Fitting a nanobody to a response regulator from Spirulina subsalsa

The site posed a mixed chemical problem. A helical stretch of the target, a response regulator from Spirulina subsalsa, displayed phenylalanine, methionine and tryptophan side chains among charged residues, next to a largely polar loop. A binder had to cover the greasy groups while leaving their polar neighbours with partners or access to water. All structures and changes in binding described here were predicted, and none was measured.

The target sequence, possibly one domain of the protein: MSQVLIIDQSPSFRQKLASLLQSCNCSVVEAEDGLEAQVKFAEHLPDLVITDTIVPSLNGYQFCTWLRNHPHWNQVPVVFCSNRNTEFDRMWGLKKGANAYVVKSAMSQELPPILAILLRSGMQVKQVA

The starting nanobody: QVQLVEYGGGSVQAGGYLRLSCVASGSIDEDTLLGWYRQAPGKERELVASIAIDGDAWYADSVKGRFTISRDNAKNTVYLQMNSLKPEDTAVYYCAAYNRFKDEKIYWGQGTQVTVSS

Numbering is sequential along each chain, with no antibody scheme applied. Each mutation was made in the nanobody and compared with the template, the best design up to that point.

The run began with I51K in CDR2, where Ile51 only grazed the target's Trp92. A first look predicted a large loss of binding, and no reliable complex emerged. So faint a contact hardly explains this. The isoleucine may instead have supported the nanobody's own fold, a role poorly suited to charged lysine.

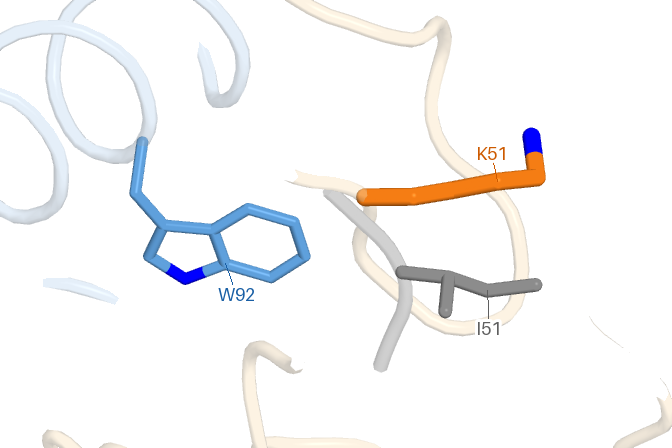
I51K near the target's Trp92, with the old side chain gray, the new one orange and target residues blue. Each close-up shows one of several predicted models, with close polar atoms joined by dashes; only those that persist from model to model count as bonds in the text.

R100K changed a CDR3 arginine that made a backbone hydrogen bond with the target's Arg84. Compared with the template, it was predicted to leave affinity about the same, and it was not kept. Lysine preserved that bond and also touched the target's Trp92. One long, positive side chain apparently served about as well as another.

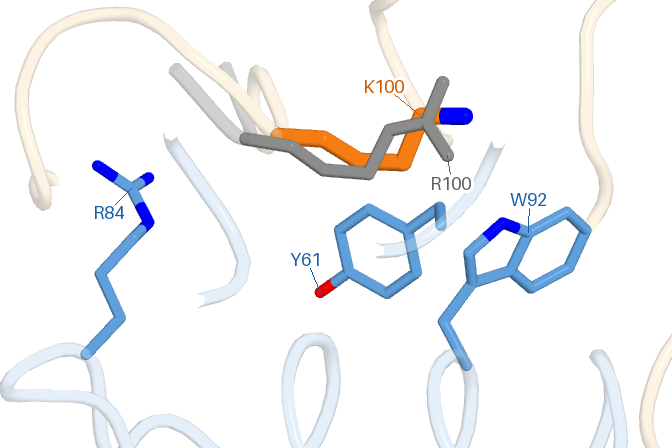
R100K with the target's Tyr61, Arg84 and Trp92.

L33H replaced a CDR1 leucine lying against the target's Phe88 and Trp92. The computed verdict was strongly unfavorable, and the nanobody could not be placed with confidence. With no contacts to inspect, I could only infer that a rigid, polar imidazole was a poor substitute for leucine beside those rings.

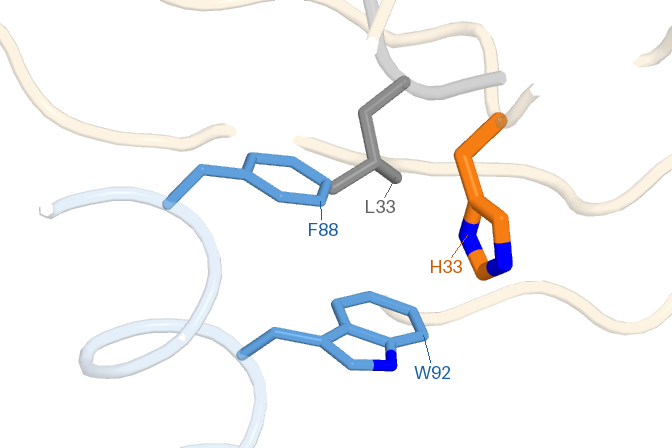
L33H with the target's Phe88 and Trp92.

R100L returned to the arginine and its backbone bond with the target's Arg84. In the model it seemed to help binding, and it became the template. Leucine kept the bond and packed against both Tyr61 and Trp92 of the target, probably giving these aromatics an uncharged surface to share. Elsewhere, the nanobody's Tyr37 gained a hydrogen bond to Glu87, its Leu47 reached Met91 and its Phe101 reached Ile54, although its Trp58 left Trp92.

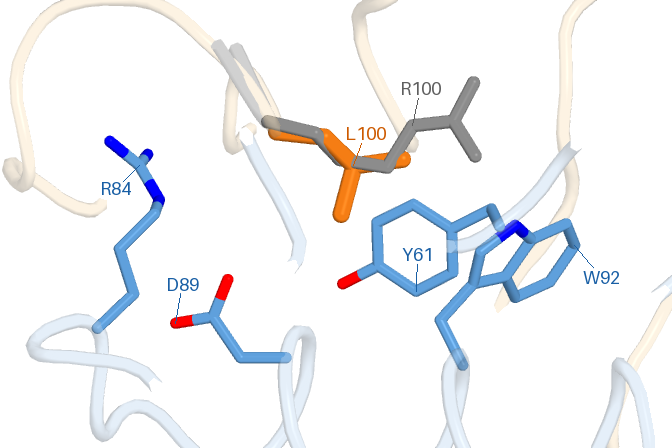
R100L with the target's Tyr61, Arg84, Asp89 and Trp92.

W58R altered a CDR2 tryptophan resting on the target's Met91 and Lys95. It was predicted to reduce affinity sharply. Arginine touched both residues and Trp92 too, but the nanobody's Asp56 lost its salt bridge to the target's Lys96. Trading a broad ring for a positive charge beside two target lysines likely outweighed any added contact.

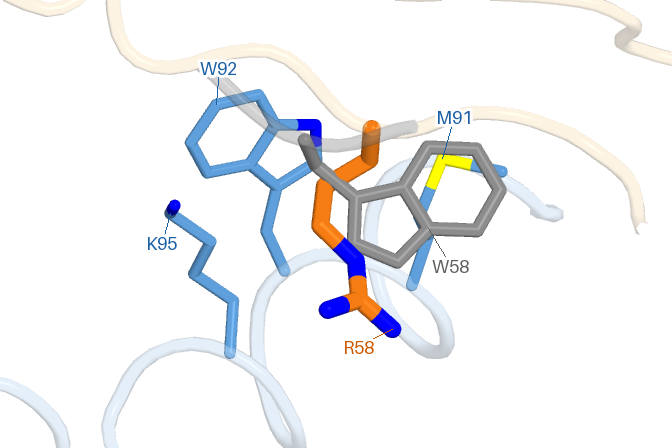
W58R with the target's Met91, Trp92 and Lys95.

Y98W came next. In CDR3, Tyr98 hydrogen-bonded to the target's Arg84 and Asp89 and packed against Thr86, Phe88 and Asp89. The predicted effect on binding was unfavorable. Tryptophan still bonded to Asp89 and touched Arg84, but it left Thr86 and Phe88, and the nanobody shifted. New salt bridges to the target's lysines formed while framework contacts with Glu87 and Phe88 disappeared, suggesting that the larger ring did not fit the original arrangement.

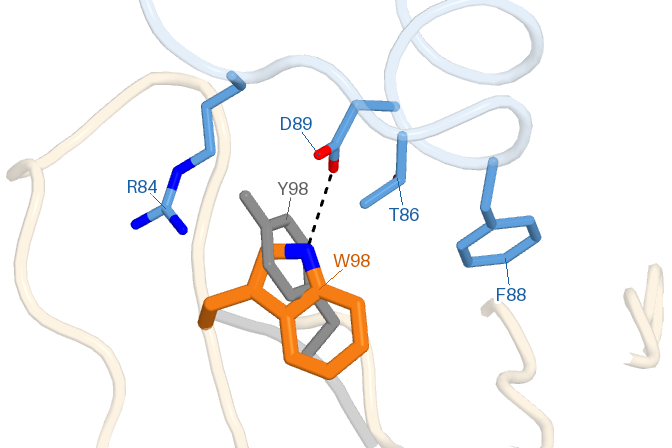
Y98W with the target's Arg84, Thr86, Phe88 and Asp89.

I106H changed a CDR3 isoleucine in contact with the target's Thr86 and Phe88. The modelling suggested that it hurt binding badly. Histidine retained both neighbours, yet the nanobody's Tyr37, Leu47 and Trp58 each lost a contact. A polar ring beside Phe88 may have been costly to bury and may have disturbed the wider fit.

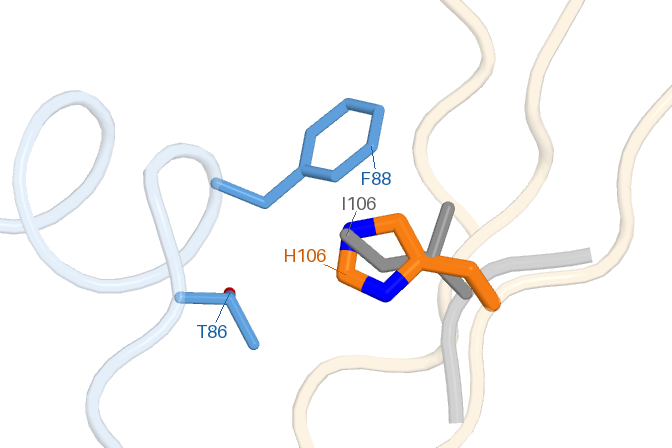
I106H with the target's Thr86 and Phe88.

Y98Q revisited the tyrosine linking the target's Arg84 and Asp89 with Thr86 and Phe88. Against the template, affinity was expected to fall steeply. Glutamine still touched Thr86 and Phe88 and hydrogen-bonded to the threonine, but both original bonds were gone. Polarity alone seemed insufficient without tyrosine's reach and flat surface.

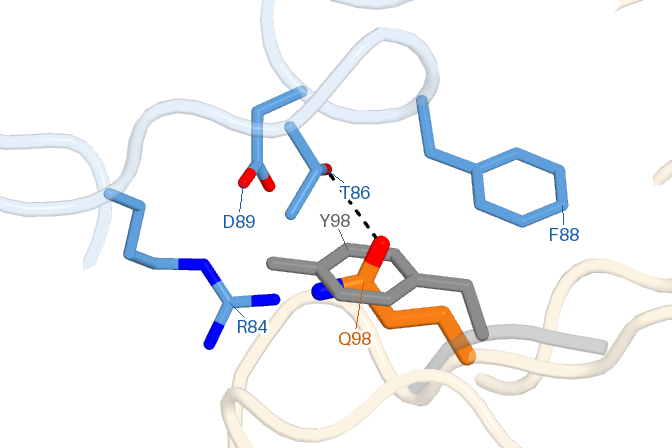
Y98Q with the target's Arg84, Thr86, Phe88 and Asp89.

L33T again replaced the leucine against the target's Phe88 and Trp92. The prediction was strongly unfavorable. Threonine touched both rings and even hydrogen-bonded to Trp92, as did the nanobody's Ser50, while its Leu47 lost Met91. The new bonds presumably could not repay the loss of nonpolar bulk.

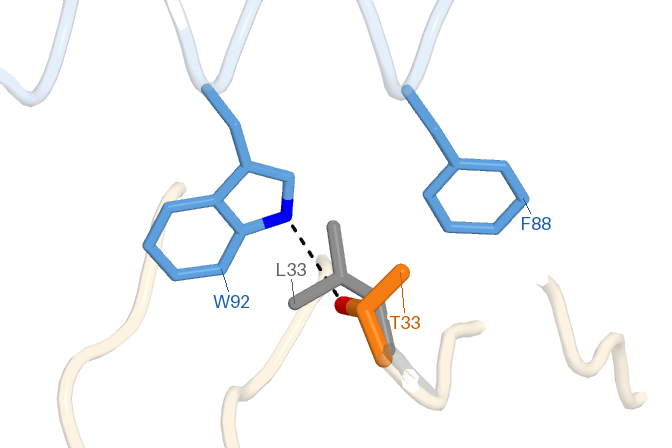
L33T with the target's Phe88 and Trp92.

L100I swapped in an isomer of the leucine that spanned the target's Tyr61 and Trp92 and bonded to Arg84 through the backbone. It appeared to weaken modelled binding. Isoleucine held Tyr61 and Arg84 but lost Trp92. Branching nearer the backbone probably put the same volume in a less useful place.

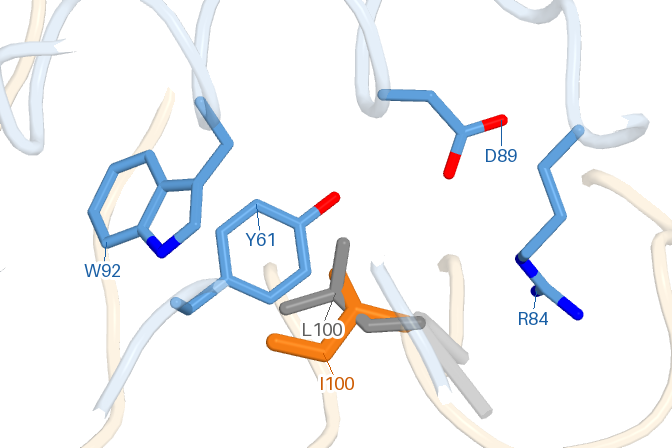
L100I with the target's Tyr61, Arg84, Asp89 and Trp92.

E104Q neutralized a CDR3 glutamate lying against the target's Arg84. It was predicted to enhance affinity and joined R100L in the template. Glutamine stayed against Arg84 and added a hydrogen bond to the backbone of the target's Asn85. The glutamate had shown no salt bridge, so its charge may have contributed little, whereas an amide can donate a hydrogen bond to a backbone carbonyl.

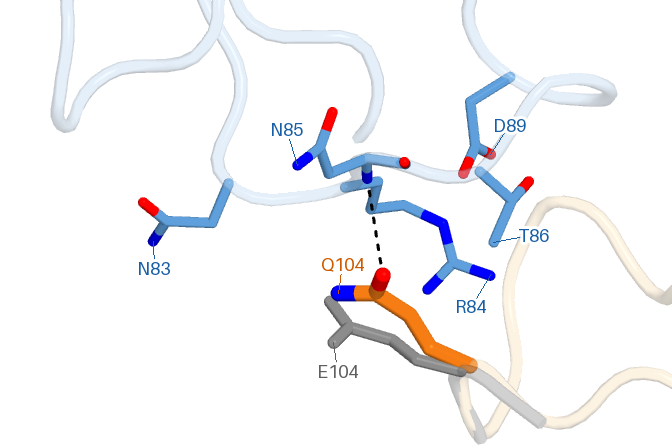
E104Q with the target's Arg84, Asn85 and neighbouring residues.

S50A removed the hydroxyl from a CDR2 serine touching the target's Phe88. The computed call was favorable, and this mutation was also carried forward. Alanine still touched Phe88, and the nanobody's Ile106 lost Thr86, so the contacts did not explain the gain. Plausibly, it spared the interface from burying a hydroxyl that had no partner on the target.

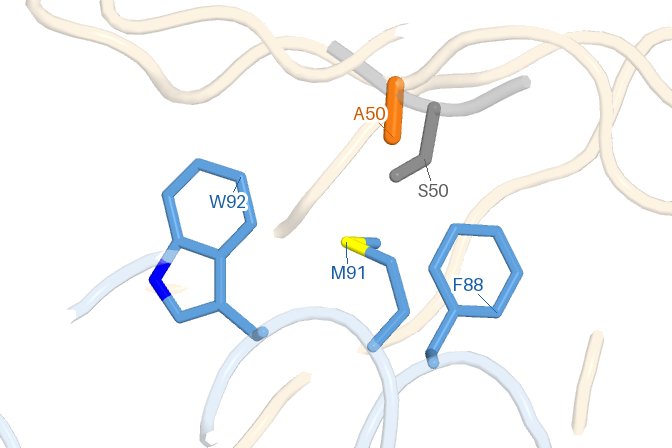
S50A with the target's Phe88, Met91 and Trp92.

L100V shortened the leucine between the target's Tyr61 and Trp92. The model indicated weaker binding. Like isoleucine, valine kept Tyr61 and the backbone bond to Arg84 but missed Trp92. Since lysine had touched Trp92 without benefit, leucine's advantage probably lay in meeting both rings with a nonpolar side chain.

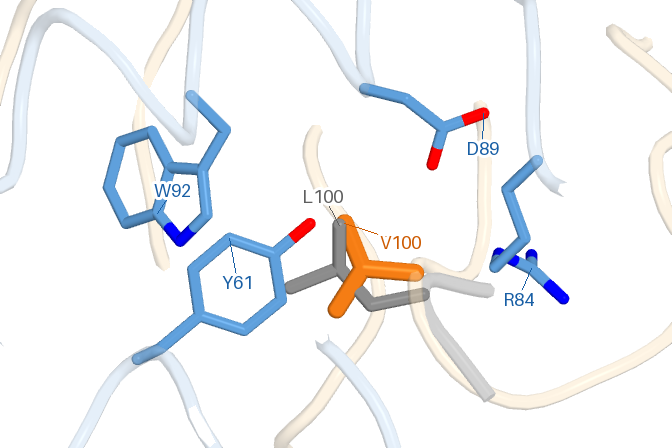
L100V with the target's Tyr61, Arg84, Asp89 and Trp92.

Y98V replaced the tyrosine that engaged the target's Arg84, Thr86, Phe88 and Asp89. Relative to the template, a large drop in affinity was predicted. Valine touched only Phe88, and the nanobody's Leu47 lost Glu87. Tryptophan, the only substitute to keep a ring and the bond to Asp89, had suffered least, suggesting that these features mattered.

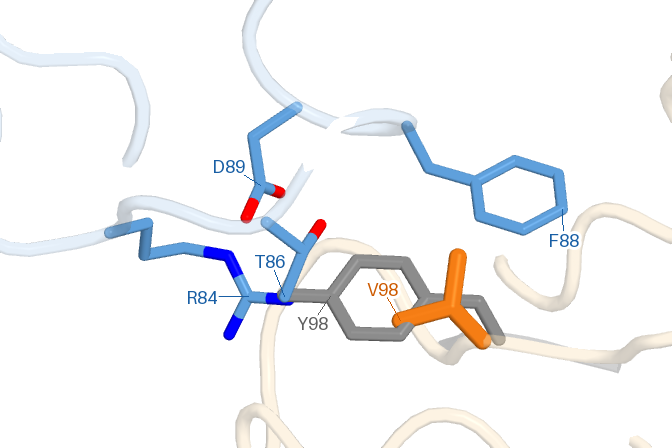
Y98V with the target's Arg84, Thr86, Phe88 and Asp89.

L33V trimmed the leucine beside the target's Phe88 and Trp92. Its computed effect was unfavorable, though less so than that of histidine or threonine. Valine touched the same two rings, so the contacts alone gave no explanation. Being nonpolar probably limited the damage, while being shorter left the space less well filled.

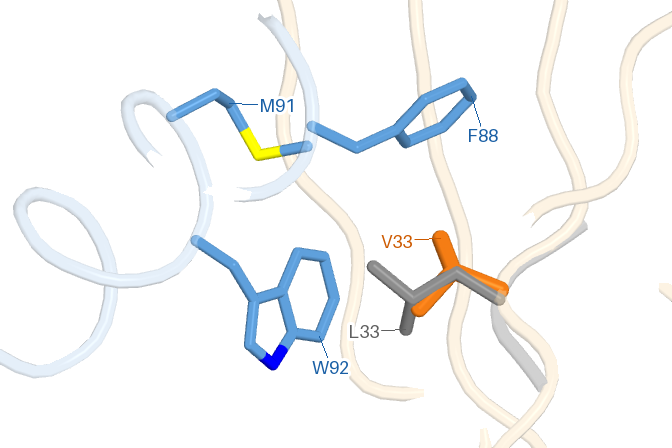
L33V with the target's Phe88, Met91 and Trp92.

The best design thus carried R100L, E104Q and S50A. It was predicted to bind far better than the starting nanobody, and its interface was modelled with confidence.

Its sequence: QVQLVEYGGGSVQAGGYLRLSCVASGSIDEDTLLGWYRQAPGKERELVAAIAIDGDAWYADSVKGRFTISRDNAKNTVYLQMNSLKPEDTAVYYCAAYNLFKDQKIYWGQGTQVTVSS

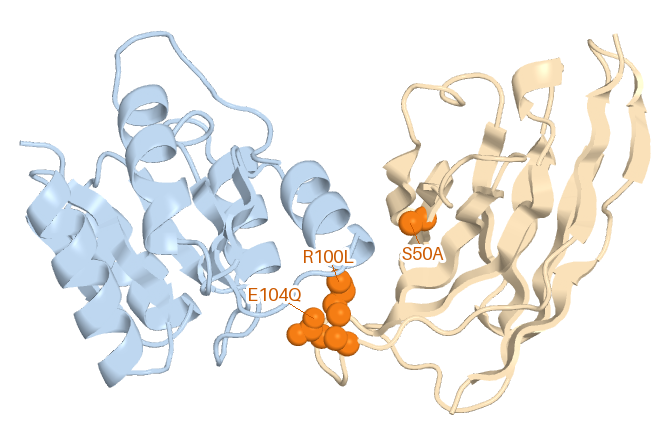
The final complex, with the target pale blue, the nanobody pale orange and the side chains that differ from the start shown as orange spheres.

Taken together, the predictions favored closely fitted, nonpolar cover for the target's aromatics. On the nanobody, that meant Leu33 against Phe88 and Trp92, Leu100 between Tyr61 and Trp92, and Ala50 and Ile106 beside Phe88, with Trp58 over Met91 and Lys95. The nanobody's Tyr37, Leu47, Ala52, Ala96 and Phe101 completed the packing, though none was varied.

For the polar parts of the site, the predictions favored the nanobody's Tyr98, bonding to the target's Arg84 and Asp89, and a neutral Gln104 reaching the backbone of Asn85. Backbone bonds from CDR3 to Arg84 and salt bridges from the nanobody's Asp56 to Lys95 and Lys96 were also present from the start and in the best design. The predictions argued against polar replacements at nanobody positions 33 and 106, positive charge at 51 or 58, swapping either leucine at 33 or 100 for a beta-branched residue, and a larger or smaller side chain at 98.